A nanobody against an Apple domain-containing protein

The starting design is a nanobody that lays its CDR3 loop along a strand of the target, an Apple domain-containing protein from Araneoidea spiders. All structures are predicted, and every effect on binding is a judgment computed from the modelled interface, with nothing measured.

Target: MSGNCTNGRVTFERTPGLRLPSEELDQFGPLEFLSKTAPTACYRKCLESDYCEGYFIDHVDQKCILVRKDSQSMPLEGPLQHSSAWSYHRKICLDGKRITRT

Starting design: QVKLEESGGGSVQAGGSLRLSCAASGHTISKSNSGWFRQVPGKEREGVARIYAKSGRTWYADSVRDRFTISQDNAKNTVYLQMNSLKLEDTAIYYCTLAIYTYGDSIILNLVWGQGTQVTVSS

Numbering is sequential along each chain, with no antibody scheme, and residues are the binder's unless marked as the target's.

In CDR3, Ile107 and Leu109 form backbone hydrogen bonds with target Phe33 and Leu31, while Ser106 hydrogen-bonds to target Glu32. On a short acidic stretch, Asn33 hydrogen-bonds to target Asp26, and Arg57 forms a salt bridge with target Glu24. Framework Phe37 and Arg45 meet the target loop running through Gln72, Met74 and Leu76. Each step is compared with the working design, the best so far.

Step 1. What does Ile108Asp/Leu109Phe do in CDR3? Result: It scores far below the starting design, with no reliable pose. Ile108 rests against target Glu32 and Arg68, and Leu109 against target Leu25, Asp26 and Leu31. Aspartate may repel Glu32, or phenylalanine may be too bulky.

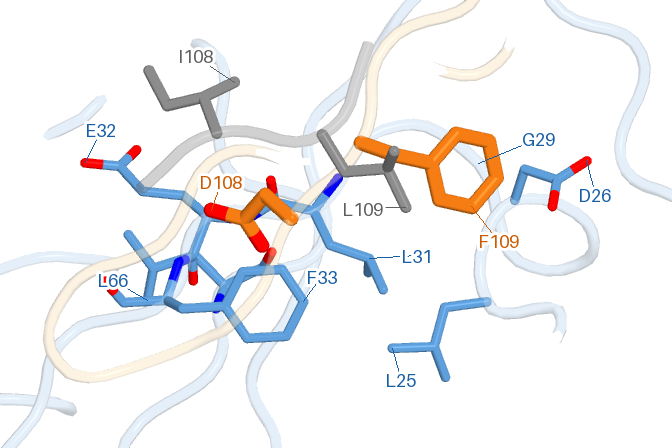
Leu109Phe and Ile108Asp, laid onto the earlier pose near target Leu25, Leu31 and Glu32, with old side chains gray, new ones orange and target residues blue. Here and below, any dashes link polar atoms that lie close in one sampled model; the text counts only contacts that most of the models share.

Step 2. How does Lys54Glu/Ile108Lys fare? Result: It scores level with the start, which stays. Lys108 keeps the contact with target Glu32 but nears the positive target Arg68, and Glu54 in CDR2 nears the negative target Glu23. Framework Trp113 gains a hydrogen bond to target Gln72's backbone, perhaps offsetting these repulsions.

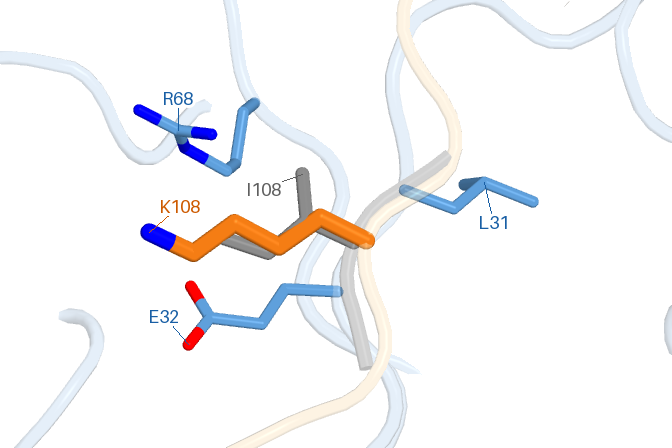
Ile108Lys beside target Leu31, Glu32 and Arg68.

Step 3. What follows from Ile100Val/Ile107Thr? Result: The score hardly moves, and neither swap is kept. Position 100 has no lasting target contact either way. Threonine, branched like isoleucine, preserves the packing and backbone bond with target Phe33.

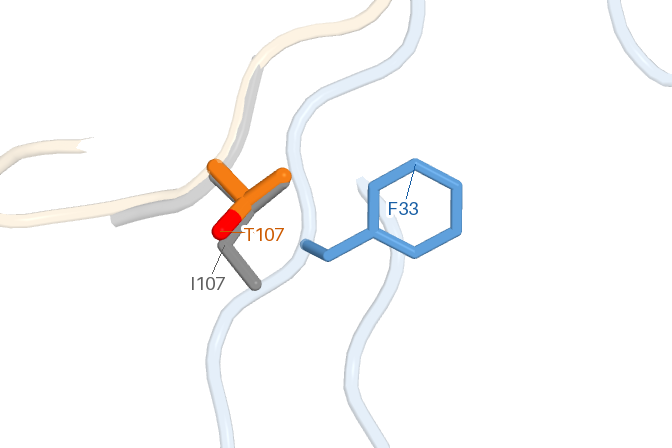
Ile107Thr beside target Phe33.

Step 4. What about Asn33His/Tyr101Phe? Result: This pair scores far below the working design. The pose shifts, His33 in CDR1 loses asparagine's hydrogen bond to target Asp26, and Phe101 only grazes target Phe33, where tyrosine packs. The lost bond is a plausible cause.

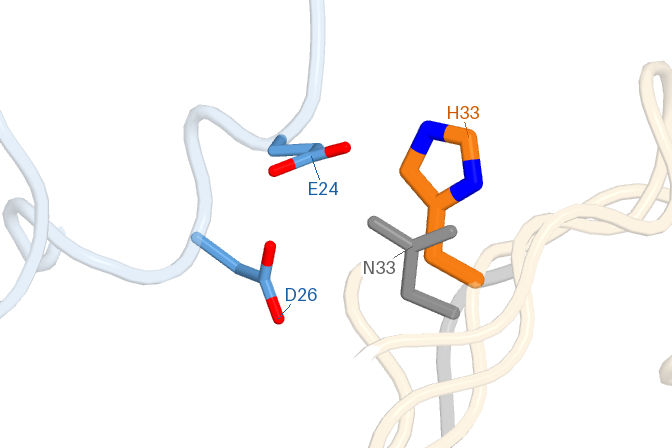
Asn33His with target Glu24 and Asp26.

Step 5. Does Lys31Thr/Asn110Thr change anything? Result: It roughly ties, so the start remains. Position 31 makes no consistent contact. Thr110 brushes target Pro30, as asparagine does, and also target Asp70; such light contacts probably count for little.

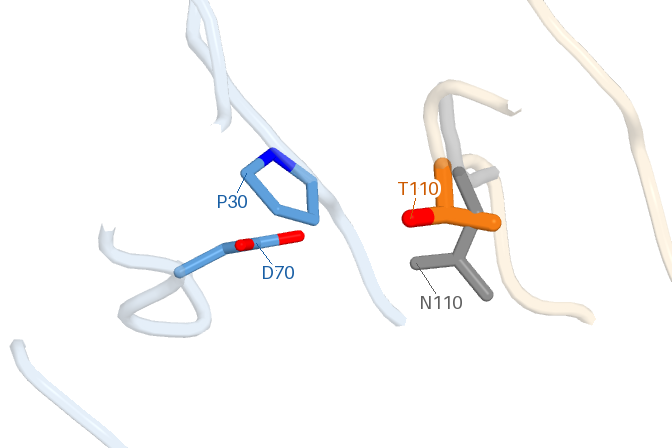
Asn110Thr near target Pro30 and Asp70.

Step 6. Where does Ile107Thr/Asn110Asp land? Result: It scores above the start and becomes the working design. Thr107 keeps its contacts with target Phe33, while Asp110 settles against target Pro30. Since Thr107 brings no evident gain in step 3, aspartate is the likelier contributor, although it sits near the like-charged target Asp70.

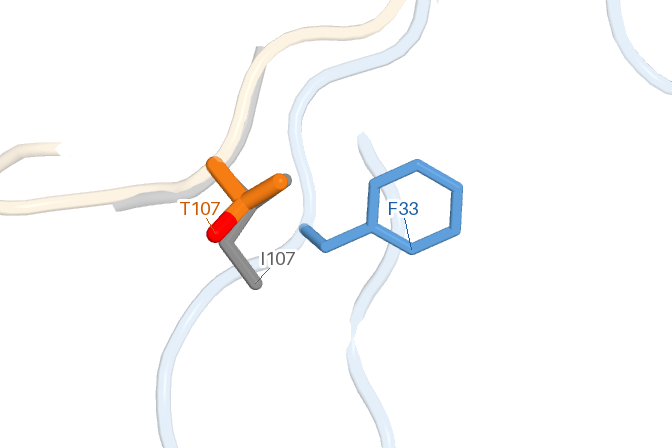
Ile107Thr against target Phe33.

Step 7. What comes of Tyr52Phe/Thr107Ile? Result: The pair scores above the working design and replaces it, keeping Asp110. Without the hydroxyl, the CDR2 ring packs against target Gln27 as well as Glu24, and Lys54 gains a salt bridge to target Glu23. Restored Ile107 makes the same contacts as threonine, so the gain may come from CDR2.

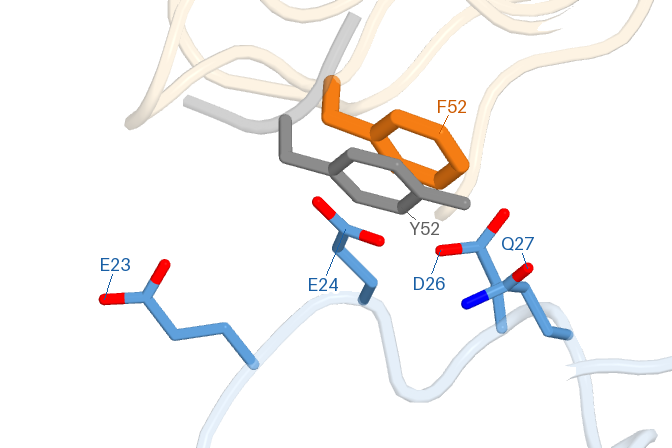
Tyr52Phe among target Glu23, Glu24, Asp26 and Gln27.

Step 8. How does Arg50His/Leu109Ile compare? Result: It scores far below, and no dependable pose emerges. In the working design, Arg50 of CDR2 forms a salt bridge with target Asp26 and lies against target Leu76. Histidine is shorter and mostly uncharged, while isoleucine branches nearer the backbone than leucine; either could spoil the fit.

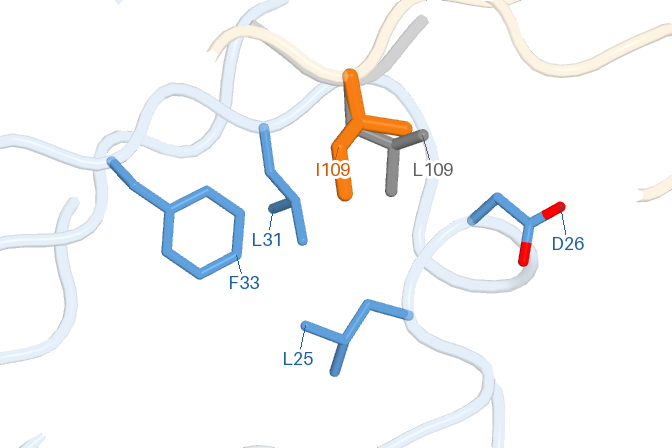
Leu109Ile with target Leu25, Asp26, Leu31 and Phe33.

Step 9. What happens with Asn33Tyr/Asp110His? Result: The score falls far below the working design's. Tyr33 touches target Asp26 without the hydrogen bond, and His110 leaves target Pro30. Leu109 gains packing on target Leu31, but Arg45 loses its bond to target Gln72 and Trp113 its contact with target Ser73.

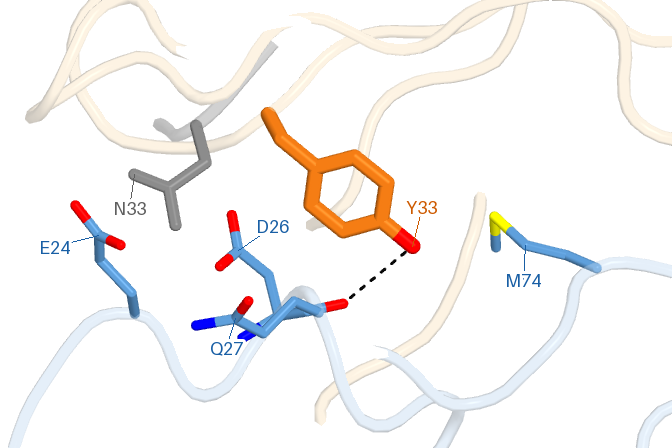
Asn33Tyr with target Glu24, Asp26, Gln27 and Met74.

Step 10. And Phe52Tyr/Leu109Gln? Result: This variant scores below the working design. Gln109 keeps the backbone bond to target Leu31 and hydrogen-bonds to the backbones of target Gln27 and Gly29, but loses leucine's packing. Tyr52 moves from target Glu24 to Asp26, and the Lys54 salt bridge and Arg45 bond disappear. The new polar bonds apparently do not cover these losses.

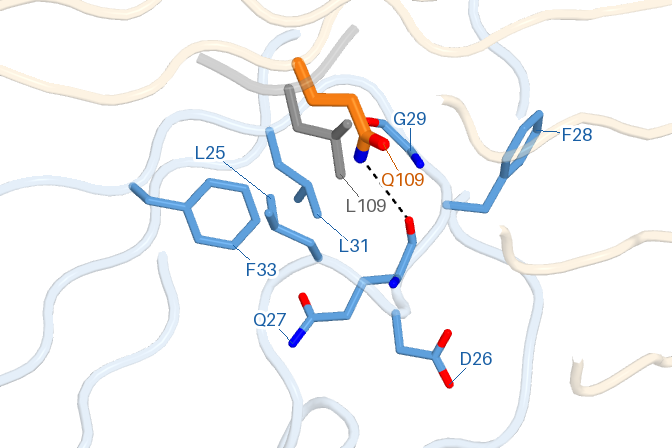
Leu109Gln near target Leu25, Gln27, Gly29 and Leu31.

Step 11. What is the effect of Ser106Asn/Leu111Ser? Result: It scores far below. Asn106 still hydrogen-bonds to target Glu32 and also reaches target Leu34. Ser111 loses a faint contact with target Asp26, and Ile108 leaves target Arg68. These small changes do not readily explain so large a drop.

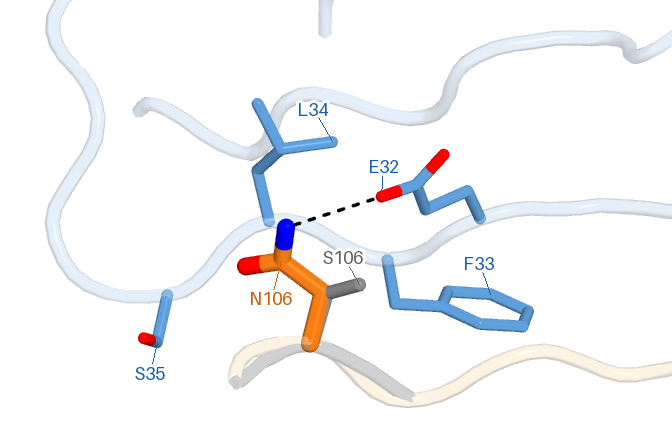
Ser106Asn beside target Glu32, Phe33 and Leu34.

Step 12. How does Asn33Leu/Leu109Thr do? Result: Far below the working design, without a trustworthy pose. Both positions normally touch target Asp26. Leucine's side chain cannot supply Asn33's hydrogen bond, and threonine may be too short to reach target Leu25.

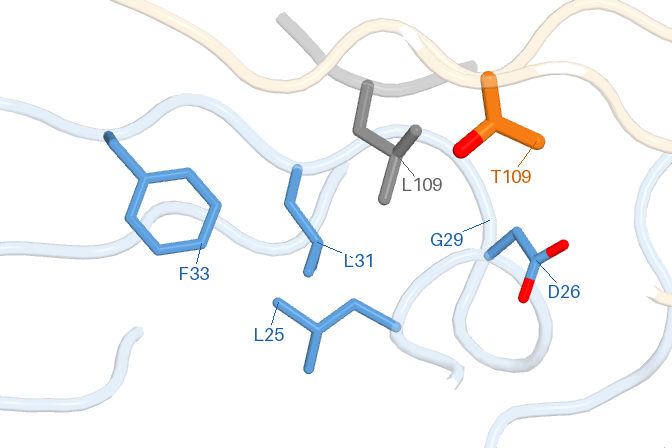
Leu109Thr with target Leu25, Asp26 and Leu31.

Step 13. What does Arg57Tyr/Leu109Asp bring? Result: Its score is far below, and its pose is uncertain. Tyrosine cannot replace Arg57's salt bridge to target Glu24, and Asp109 would put a negative charge beside target Asp26. Both plausibly suit this acidic surface poorly.

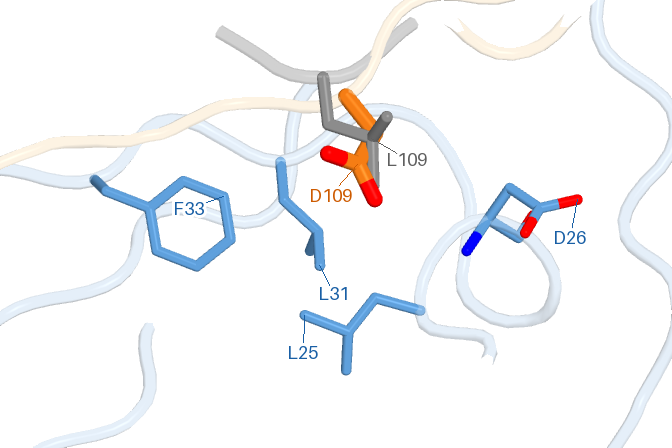
Leu109Asp laid onto the earlier pose, with target Leu25, Asp26 and Leu31.

Step 14. Where does Ser106Thr/Leu109Ser stand? Result: It scores far below, with no convincing placement. Threonine retains a hydroxyl that could bond to target Glu32, whereas serine removes most of the side chain that meets target Leu25. That makes Ser109 the stronger suspect.

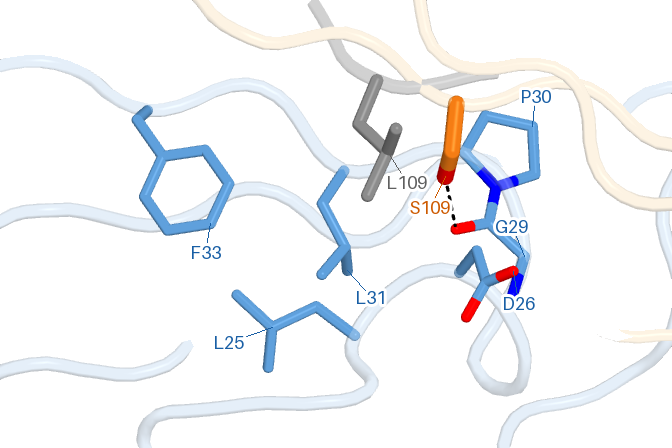
Leu109Ser with target Leu25, Asp26, Leu31 and Phe33.

Step 15. What about Leu109Ser/Asp110Arg? Result: This also scores far below and yields no reliable pose. Arginine could in principle pair with target Asp70, but any such benefit fails to rescue a design lacking Leu109's packing.

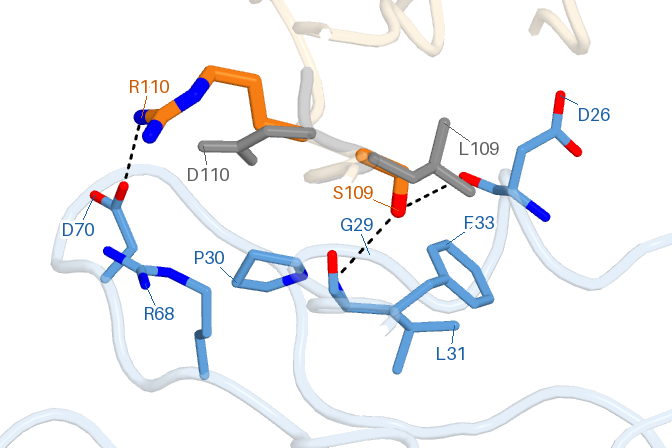
Leu109Ser and Asp110Arg near target Asp26, Pro30, Arg68 and Asp70.

Step 16. How does Arg50Val/Asp110Tyr turn out? Result: The pair ends far below the working design, its pose unresolved. Valine has neither the reach nor the charge to bridge to target Asp26, and tyrosine may crowd target Pro30.

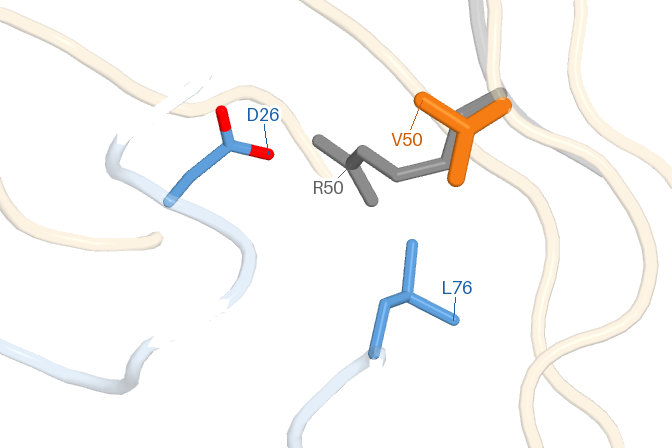
Arg50Val laid onto the earlier pose, with target Asp26 and Leu76.

Step 17. What follows from Arg50Tyr/Phe52Gln in CDR2? Result: It scores far below, again with no dependable pose. The swaps remove the charge that pairs with target Asp26 and the ring that lies against target Glu24 and Gln27. Either loss could be responsible.

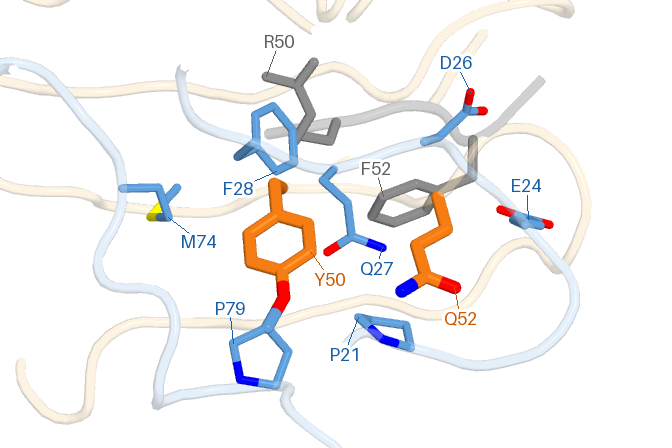
Phe52Gln and Arg50Tyr near target Glu24, Asp26, Gln27 and Met74.

Step 18. What does Ser106Phe/Asp110Glu do? Result: The variant scores far below. Phe106 lies against target Glu32 and Leu34 but loses serine's hydrogen bond, and the longer Glu110 only skims target Pro30. Arg45 and Ile108 lose hold of target Gln72 and Arg68, respectively, though Leu109 gains packing on target Leu31.

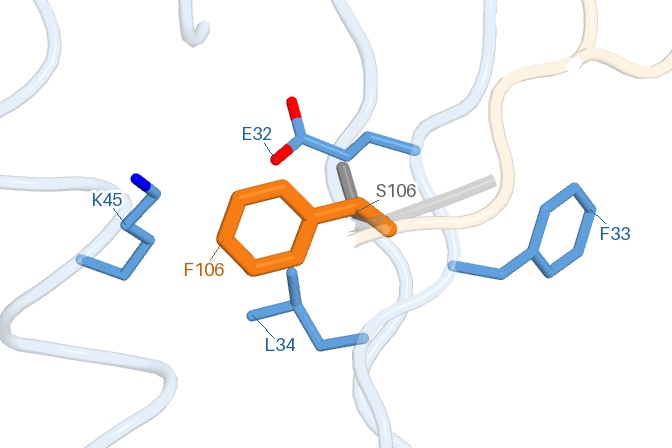
Ser106Phe beside target Glu32, Phe33 and Leu34.

Step 19. How does Ser55Asn/Tyr101Trp compare? Result: It scores below the working design. Asn55, like serine, just brushes target Glu24. Trp101 packs against target Leu25 and Phe33, which tyrosine only grazes in the working design, and Leu109 gains target Leu31. Yet Arg45, Asp110 and Trp113 lose contacts, suggesting that the larger ring gains locally at a cost elsewhere.

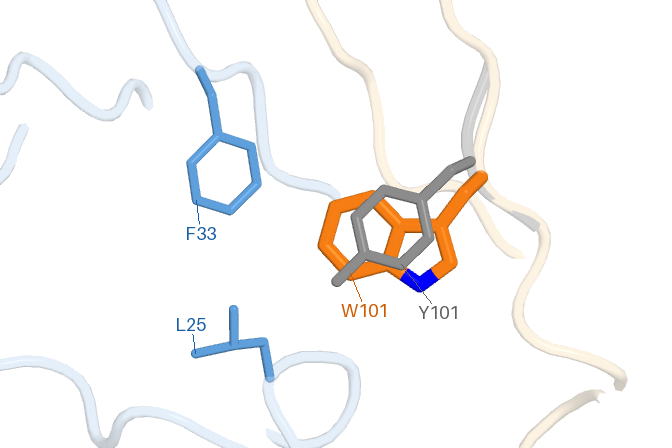
Tyr101Trp with target Leu25 and Phe33.

The best design comes from step 7 and differs from the start by Tyr52Phe/Asn110Asp. It scores above the start, and its predicted interface is moderately confident.

Final design: QVKLEESGGGSVQAGGSLRLSCAASGHTISKSNSGWFRQVPGKEREGVARIFAKSGRTWYADSVRDRFTISQDNAKNTVYLQMNSLKLEDTAIYYCTLAIYTYGDSIILDLVWGQGTQVTVSS

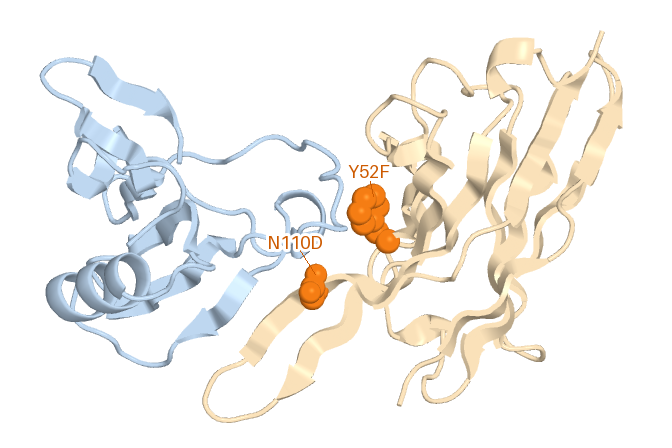
The final complex, target pale blue and binder pale orange, with side chains that differ from the start as orange spheres.

What does this target want? Swaps always come in pairs here, so single-position preferences are inferences. The predictions favor a CDR3 that pairs its backbone with target Leu31 and Phe33, with leucine at 109 against target Leu25 and Asp26. Every variant replacing that leucine scores lower. They also favor a small hydrogen-bonding serine at 106 and a short aspartate at 110, while 107 accepts isoleucine or threonine.

For the acidic stretch, the predictions favor Arg50 and Asn33 at target Asp26, Arg57 at target Glu24, and Phe52 against target Glu24 and Gln27. Lys54 pairs with target Glu23 but seems less critical. Framework Phe37, Arg45 and Trp113 hold the target loop from Gln72 to Leu76. The changes to avoid are removing the arginines, giving up Asn33's hydrogen bond, altering Leu109, and adding bulk at 101, 106 or 110.